Client: What surface does the binder cover? The target is a DNA primase/nucleoside triphosphatase C-terminal domain-containing protein from an unclassified Bacillus, possibly just one domain.

Target: MQTYAEPYISHEIEDFVKRRIGRSSSNKCTGLKLYRTYKSWCSEYNTLPKSRNKFYDSLEKDFKKIRDKKYGIIFLGVRLR

Starting antibody Fv: VH: EVQLEQSGAELMKPGASVKISCKATGYTFKFQFIEWIKQRPGHSLEWIGEIGLGESDAYYNEKVKGKVTFTADASSNTAYMQLSSLTSEDSAVYYCARYGFSLGYWGQGTTLTVSS VL: DIELTQSPATLSVTPGDSVSLSCRASQSVRTRLHWYQQKSHESPRLLIKYASTRLSGIPSRFSGSGSGTDFTLSINSVETEDFGVYFCQQDGKNPYTFGGGTKLDIK

Predicted starting complex, target first:
């Protein structure tokens, strides 16, 4: 088990999730849309975003990630707010 | 620099309602949340809840269910907290604070006194 | 709710003393623990965020440490402007909660 500290102490991703992500069992969102929104949020706070993969790894701790043949990466149970 | 300006002190009678405002000025972020905090004399701080100025999404501490209502006016960057059915236990200083990686920006406080 | 227990309740010191203030959480808050100073008749002022990150403009004599449930705010060589009440606060889980405070008094 690798100790990967950035997802667990990456406060910028946690704050983004708390402020811009809502749980909704009937909704889903593509990874790309979530990442673009996260980058825009980081820009408003003058913070450099983490890489897409690190961002996805962090979201996977709380939301199920699937790969869709048509839409690519999708996170289930997620809505943007 | 961001500043939060709260409405002035209030002296109210039991059973009344009061509305406290918190206006954000200066550089502000698009998706602001305003936190409301209560401090009774000689006591710690108690989180009342929060409201998002963009979508007026309100979230309340369960302990204040039925007592507090948050509203917001995004065009004026102003959040409001209404307290109803006032009792002496509502006497406190009420702060608003802006969420931004913790509570780094606080209003000056609004003192509410509820007495007969 | 996550209860934050601060100790001691009051700490009487002479300027120049070094002190440590404790905050213990009833459940893990990882590093989402923040420290505030409140002087008489003033709003709280954020000193340390995320357990150990000092805000710009806060003197280097203030430092924070800890994770999980046990957290410490240290003040090396207390100055007269440091007297007041210190609160810890968590935002790892709703509702956000504050500790009961530690009053730092002049001896």
């Amino acid at each position: 088990m690798q100790t990967y500290a950035e997802p667990y102490i990456s406060h910028e991703i946690e704050d983004f999730v708390k402020r811009r992500i809502g749980r909704s069992s009937s909704n889903k969102c593509t990874g790309l849309k979530l990442y673009r929104t996260y980058k825009s949020w980081c820009s408003e706070y003058n913070t450099l975003p983490k890489s897409r993969n690190k961002f996805y790894d962090s979201l996977e701790k709380d939301f199920k990630k699937i790969r869709d043949k048509k839409y690519g990466i999708i996170f289930l149970g997620v809505r943007l707010r | 620099e961001v500043q939060l300006e709260q409405s002035g002190a209030e002296l109210m009678k039991p059973g009344a309602s009061v509305k406290i405002s918190c206006k954000a000025t200066g550089y502000t972020f698009k998706f602001q949340f305003i936190e409301w905090i209560k401090q009774r004399p000689g006591h710690s701080l108690e989180w009342i809840g929060e409201i998002g100025l963009g979508e007026s999404d309100a979230y309340y501490n369960e302990k204040v269910k039925g007592k507090v209502t948050f509203t917001a006016d995004a065009s004026s960057n102003t959040a409001y907290m209404q307290l109803s059915s006032l009792t002496s236990e509502d006497s406190a200083v009420y702060y608003c604070a802006r969420y931004g990686f913790s509570l780094g920006y606080w209003g000056q406080g609004t003192t509410l006194t509820v007495s007969s | 709710d996550i209860e934050l227990t601060q100790s001691p309740a009051t700490l009487s010191v002479t300027p120049g003393d070094s002190v440590s203030l404790s905050c213990r959480a009833s459940q893990s808050v990882r590093t989402r623990l923040h420290w505030y100073q409140q002087k008489s008749h003033e709003s709280p002022r954020l000193l340390i965020k995320y357990a150990s990150t000092r805000l710009s403009g806060i003197p280097s004599r203030f430092s924070g440490s800890g994770s999980g449930t046990d957290f410490t705010l240290s003040i090396n060589s207390v100055e007269t402007e440091d007297f007041g009440v210190y609160f810890c606060q968590q935002d790892g889980k709703n509702p956000y909660t504050f500790g009961g405070g530690t009053k730092l008094d002049i001896k």

Consultant: A mostly helical patch, mixing charged target residues such as Asp15, Arg19 and Glu44 with the aromatic Trp41 and Tyr45. Numbering runs sequentially along each chain, without an antibody scheme. Every structure and binding change here is a computational prediction, not a measurement.

Client: What do heavy-chain K30E and F33D do with light-chain R32S and Y50N?

Consultant: They are expected to hurt. They make CDR-H1 acidic and shorten side chains in CDR-L1 and CDR-L2, but neither design docks reliably, so contacts cannot explain why.

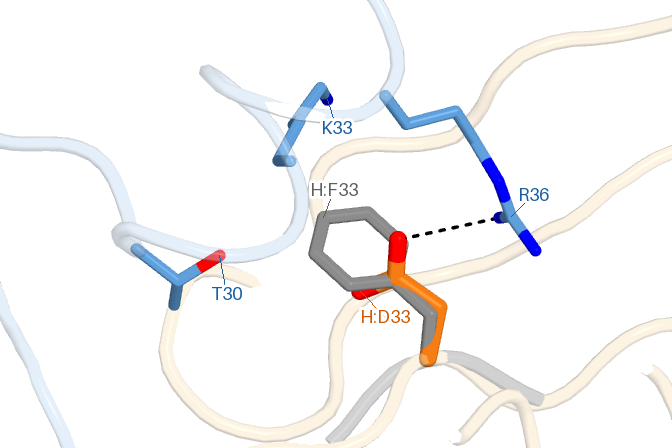
Heavy-chain F33D near target Thr30, Lys33 and Arg36, with the parent overlaid on the variant's pose, old side chain gray, new orange and target residues blue. Only one of the repeated predictions is pictured each time, with dashes for its possible hydrogen bonds; the text counts only contacts that most of the models share.

Client: And light-chain R32K with Y96N?

Consultant: Predicted affinity decreases. CDR-L1 keeps its charge and CDR-L3 loses a ring, with the placement still uncertain.

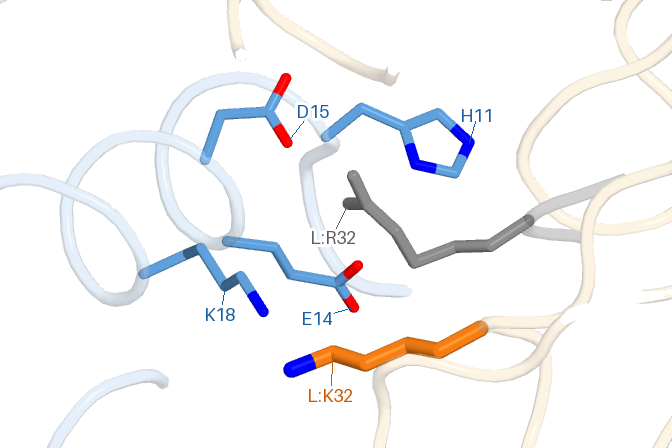
Light-chain R32K with target His11, Glu14, Asp15 and Lys18.

Client: What about heavy-chain K30L, Y99F and F101D?

Consultant: This is a poorer predicted binder. CDR-H1 loses a charge and CDR-H3 gains one, but there is no dependable complex to interpret.

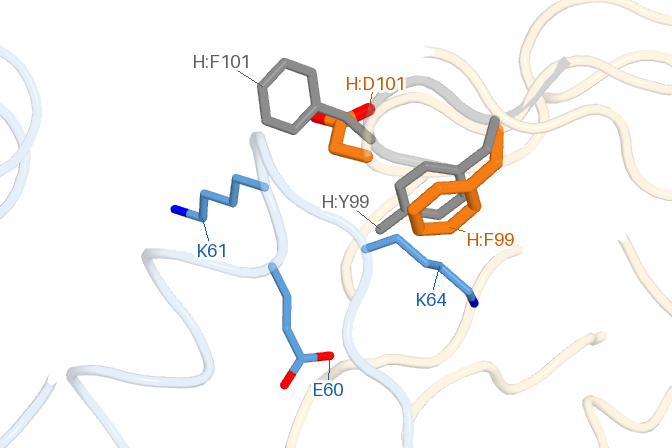
Heavy-chain F101D and Y99F near target Glu60, Lys61 and Lys64, parent overlaid.

Client: Heavy-chain E55T with Y99F?

Consultant: The pair is predicted to boost binding, and this variant becomes the parent, the design that mutations now build on. Removing a CDR-H2 charge and a CDR-H3 hydroxyl yields a credible pose. Neither new residue touches the target consistently, so any effect may be indirect.

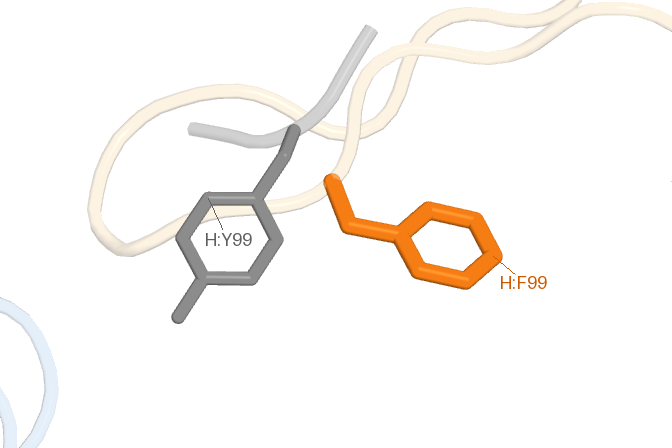
Heavy-chain Y99F, parent overlaid, with no target residue close enough to draw.

Client: How about heavy-chain F29N and E50Y with light-chain Y50N and Y96W?

Consultant: Predicted affinity increases, and all four carry forward. Heavy-chain Asn29 keeps target Glu44 but gives up Trp41 and Tyr45. In CDR-H2, Tyr50 packs against target Arg19, replacing a salt bridge. Light-chain Asn50 stays on target His11 without the hydrogen bond to Asp15, and Trp96 grazes Arg19 instead of bonding to Lys18.

Those losses may be repaid as the binder shifts, bringing heavy-chain Phe99 against target Asp15, Arg19 and Trp41.

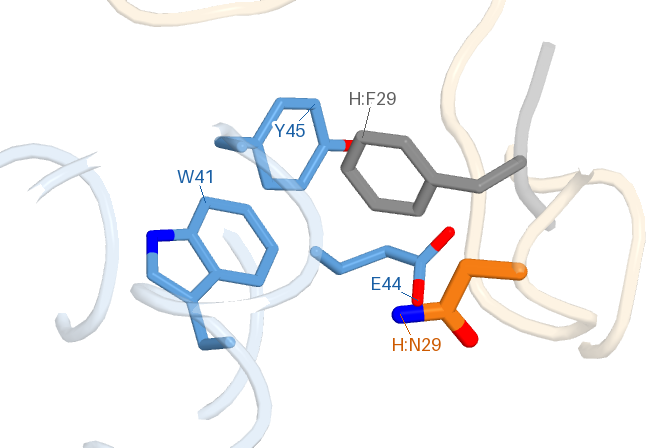
Heavy-chain F29N with target Trp41, Glu44 and Tyr45.

Client: What follows from heavy-chain F33H and Y50E?

Consultant: They are predicted to diminish binding sharply. The parent's Phe33 lies against target Arg19, Arg20 and Trp41, and its Tyr50 against Arg19. Aromatic faces suit arginine's flat charged group, so changing both may explain why docking becomes unreliable.

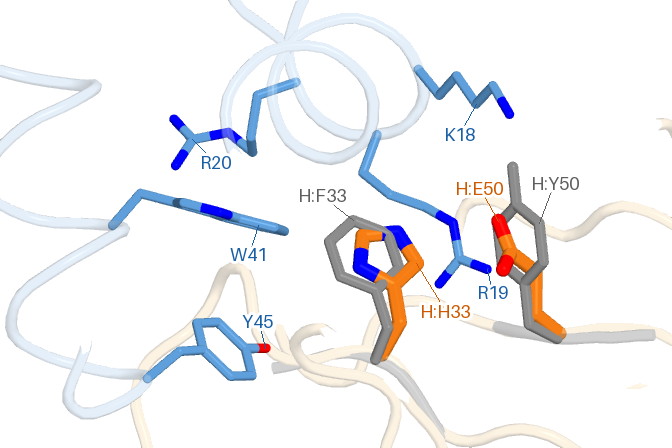
Heavy-chain F33H and Y50E overlaid on the parent's pose, with target Arg19, Arg20 and Trp41.

Client: Heavy-chain F33M and F101W, plus light-chain N50Y and G92L?

Consultant: That set is expected to hurt. Heavy-chain Met33 loses target Arg19, while the bulkier Trp101 keeps Glu12 and Thr47 but loses Asp15, Trp41 and Tyr45. Light-chain Tyr50 and the Leu92 backbone gain hydrogen bonds to target Asp15 and Lys18, respectively. These and other gains apparently cannot offset the lost packing.

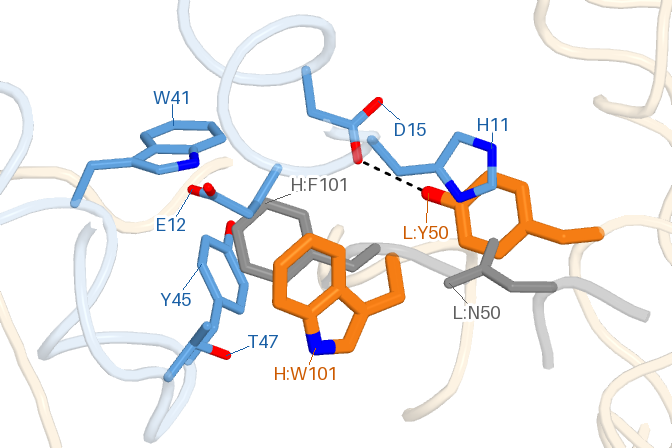
Heavy-chain F101W and light-chain N50Y with target His11, Glu12, Asp15, Trp41, Tyr45 and Thr47.

Client: And heavy-chain N29R and F101M with light-chain R32K?

Consultant: Predicted affinity decreases steeply, leaving no trustworthy pose. In the parent, heavy-chain Asn29 touches target Glu44, Phe101 packs among Glu12, Asp15, Trp41, Tyr45 and Thr47, and light-chain Arg32 forms salt bridges with Glu14 and Asp15. Flexible methionine and lysine may reproduce that fit poorly, though no mutation is isolated.

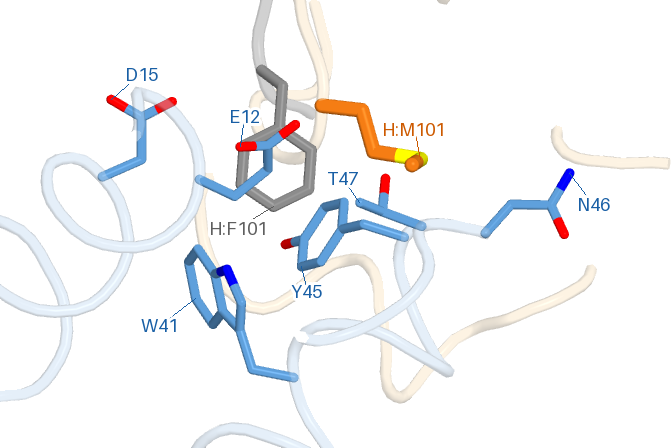
Heavy-chain F101M overlaid on the parent's pose, with target Glu12, Asp15, Trp41 and Tyr45.

Client: What of heavy-chain F33H and G52Y with light-chain N50Y?

Consultant: Predicted affinity is essentially unchanged, so the parent stays. Heavy-chain His33 keeps phenylalanine's partners, and Tyr52 adds packing and a hydrogen bond to target Arg20, although Phe31 loses that residue. Light-chain Tyr50 bonds to target Asp15. Gains and losses may cancel.

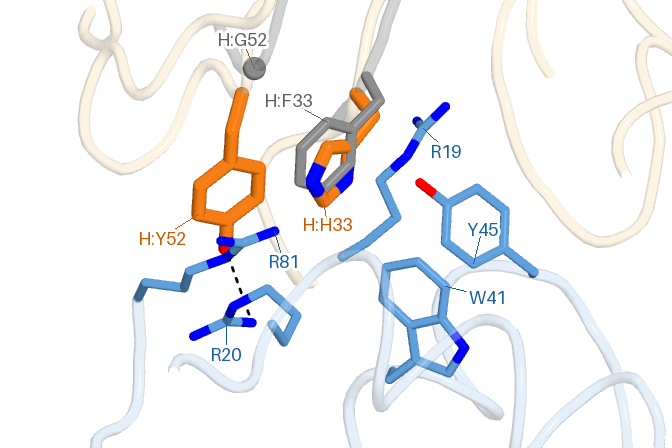
Heavy-chain F33H and G52Y with target Arg19, Arg20 and Trp41.

Client: Heavy-chain N29S and F33I?

Consultant: This is a much poorer predicted binder, with no settled placement. Both CDR-H1 residues touched the target, and branched isoleucine may be unable to replace a flat ring against Arg19, Arg20 and Trp41. The shorter serine could also contribute.

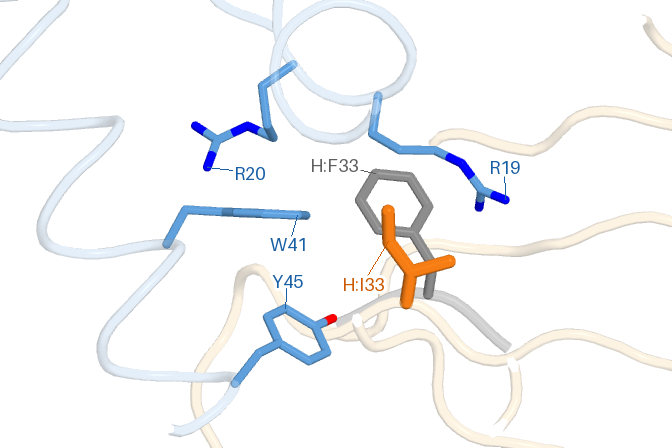
Heavy-chain F33I with target Arg19, Arg20, Trp41 and Tyr45.

Client: Suppose heavy-chain Y50E and light-chain N50Y restore the starting residues?

Consultant: That is predicted to diminish binding, and the pose becomes uncertain. Other variants dock with light-chain Tyr50, so suspicion falls on removing the heavy-chain ring from target Arg19. Glutamate did pair with that arginine earlier, but before the binder shifted.

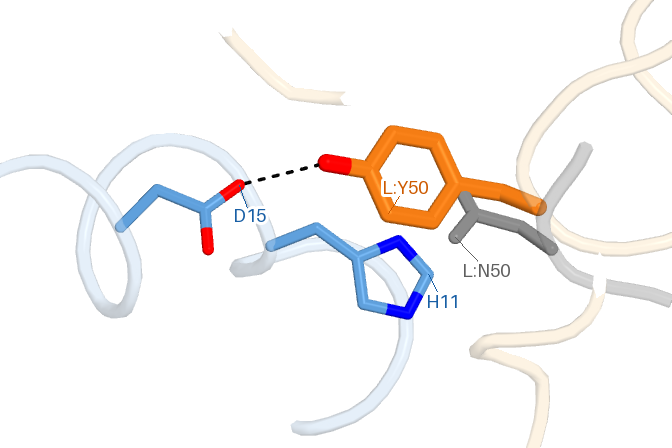
Light-chain N50Y with target His11 and Asp15.

Client: Heavy-chain F101R with light-chain S28H, R30Y and R32L?

Consultant: These are expected to hurt badly, and no convincing complex forms. Light-chain Ser28 had no lasting contact, but Arg30 paired with target Glu14, and Arg32 with Glu14 and Asp15. Neutral replacements cannot make those salt bridges, and CDR-H3 loses a well-packed ring too.

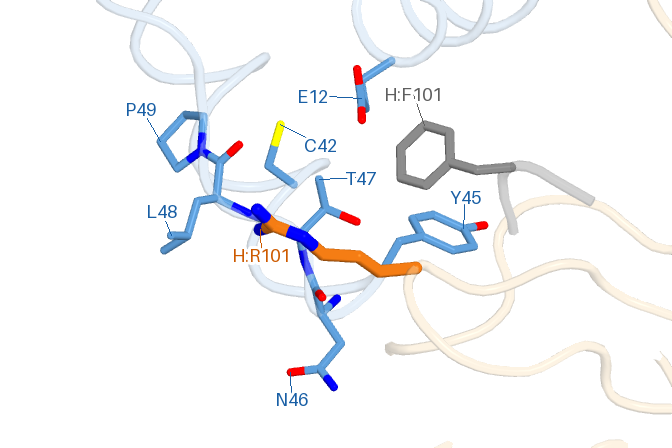
Heavy-chain F101R overlaid on the parent's pose, with target Glu12, Tyr45 and Thr47.

Client: How do heavy-chain T28V and Y50M fare with light-chain N50L?

Consultant: Predicted affinity decreases greatly, and docking is unreliable. Heavy-chain Thr28 made no regular contact, whereas Tyr50 rested on target Arg19 and light-chain Asn50 on His11. Hydrophobicity alone may not replace those residues.

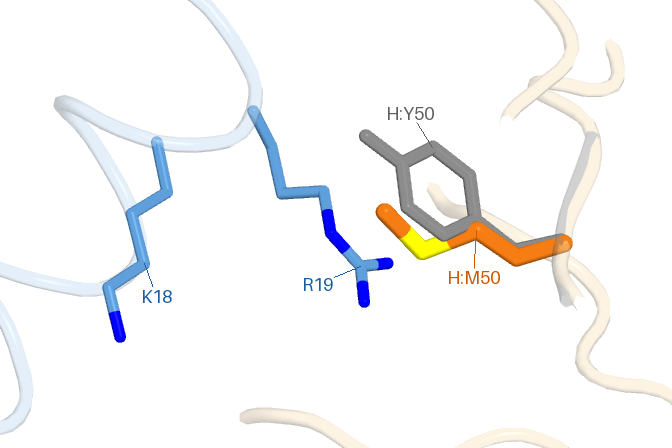
Heavy-chain Y50M overlaid on the parent's pose, with target Lys18 and Arg19.

Client: What about heavy-chain G100N, F101Y and G104A?

Consultant: This CDR-H3 variant is a better predicted binder and becomes the parent. Tyr101 keeps most of phenylalanine's packing and hydrogen-bonds to target Trp41, plausibly through its added hydroxyl. Asn100 only brushes target Tyr45, as glycine did, and Ala104 stays clear. Heavy-chain Asn29 and Lys30 also gain hydrogen bonds to the target's Glu44 backbone and Ser40, so tyrosine cannot take sole credit.

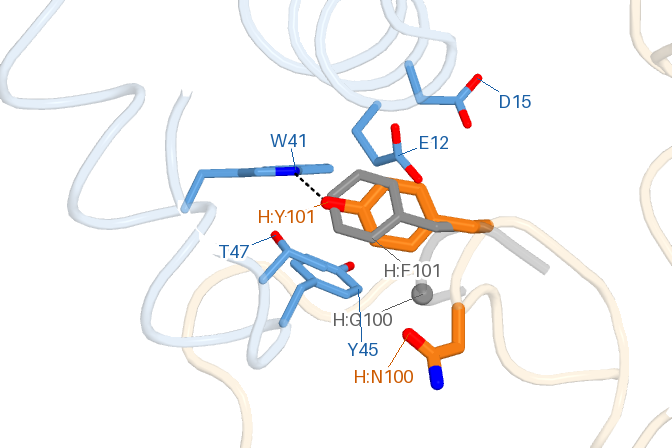
Heavy-chain F101Y and G100N with target Glu12, Asp15, Trp41, Tyr45 and Thr47.

Client: Heavy-chain G52Y with light-chain N50Y?

Consultant: They are predicted to diminish binding. The tyrosines again bond to target Arg20 and Asp15, respectively, and some packing is gained. However, heavy-chain Asn29 loses target Tyr45 and Lys30 loses its bond to Ser40, suggesting a cost to CDR-H1's fit.

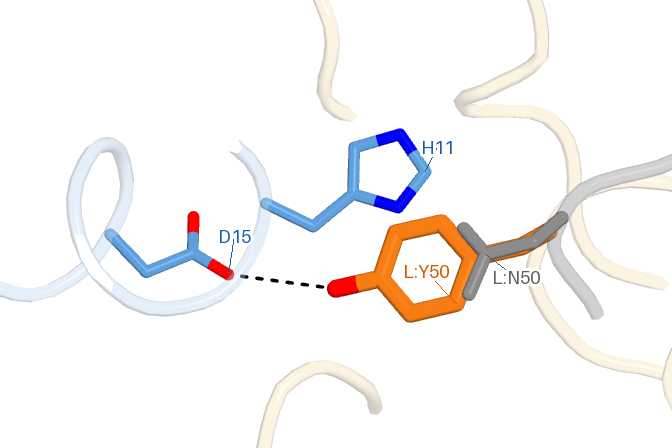
Light-chain N50Y with target His11 and Asp15.

Client: And heavy-chain D57S with light-chain N50Y?

Consultant: Together they are expected to help, and both are kept. Light-chain Tyr50 now packs against target Tyr8, whereas asparagine touched His11. In CDR-H2, Ser57 skims target Arg81 just as aspartate did. The new aromatic pairing may matter, but N50Y also appears in unimproved variants, so the credit is uncertain.

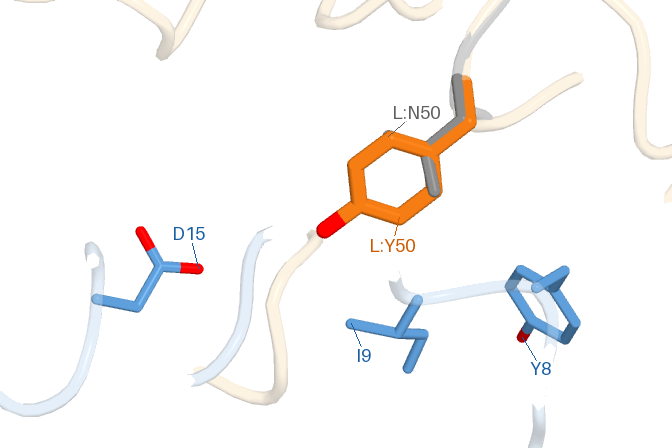
Light-chain N50Y with target Tyr8, Ile9 and Asp15, parent overlaid.

Client: Heavy-chain F33H with light-chain N94R?

Consultant: This is a far poorer predicted binder, without a reliable pose. Heavy-chain Phe33 packed against target Arg19 and Trp41, while light-chain Asn94 in CDR-L3 had no stable contact. Histidine was tolerated alongside G52Y, so it may depend on its neighbours, or the added arginine may be responsible.

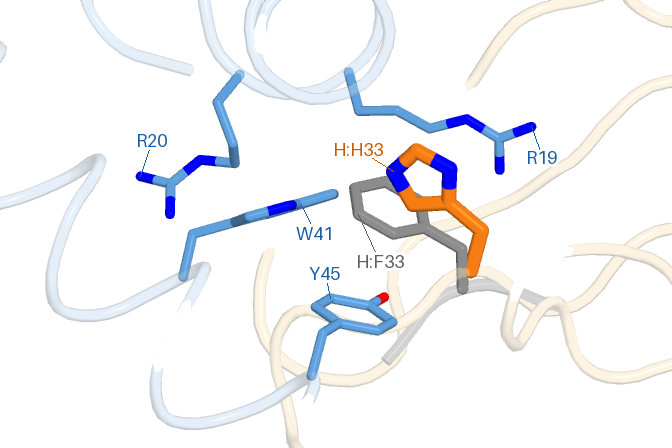
Heavy-chain F33H overlaid on the parent's pose, with target Arg19, Arg20 and Trp41.

Client: Which design comes out best?

Consultant: The one carrying heavy-chain F29N, E50Y, E55T, D57S, Y99F, G100N, F101Y and G104A, plus light-chain Y96W, with light-chain Tyr50 restored. It is a far better predicted binder than the start, though its interface is only moderately certain.

Final sequence: VH: EVQLEQSGAELMKPGASVKISCKATGYTNKFQFIEWIKQRPGHSLEWIGYIGLGTSSAYYNEKVKGKVTFTADASSNTAYMQLSSLTSEDSAVYYCARFNYSLAYWGQGTTLTVSS VL: DIELTQSPATLSVTPGDSVSLSCRASQSVRTRLHWYQQKSHESPRLLIKYASTRLSGIPSRFSGSGSGTDFTLSINSVETEDFGVYFCQQDGKNPWTFGGGTKLDIK

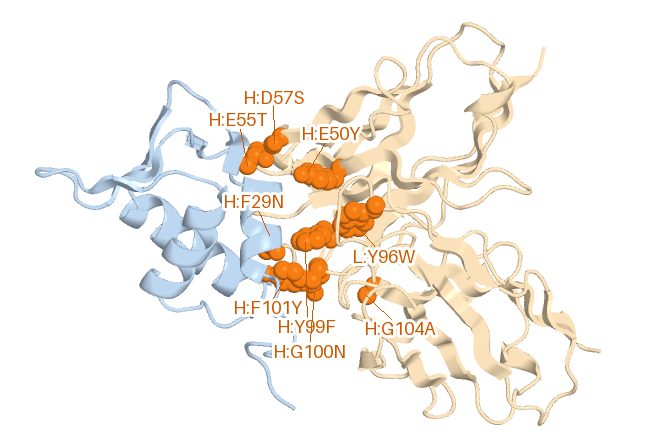
The whole final complex, target pale blue and binder pale orange, with side chains that differ from the start as orange spheres.

Client: So what does this target want?

Consultant: The predictions favor aromatic rings at the centre: heavy-chain Phe33, Tyr50 and Phe99 around target Arg19, with Glu35 supplying a salt bridge, and heavy-chain Phe31 and Tyr101 near target Trp41 and Tyr45. Around them, they favor polar heavy-chain Asn29 and Lys30 by target Glu44 and Ser40, light-chain Arg30 and Arg32 facing the acidic Glu14 and Asp15, and light-chain Tyr50 against Tyr8.

They disfavor non-aromatic residues at heavy-chain 33, 50 and 101, tryptophan at 101, and replacing those light-chain arginines, although all these mutations come in combinations. Extra hydrogen bonds do not appear to pay when the existing fit suffers.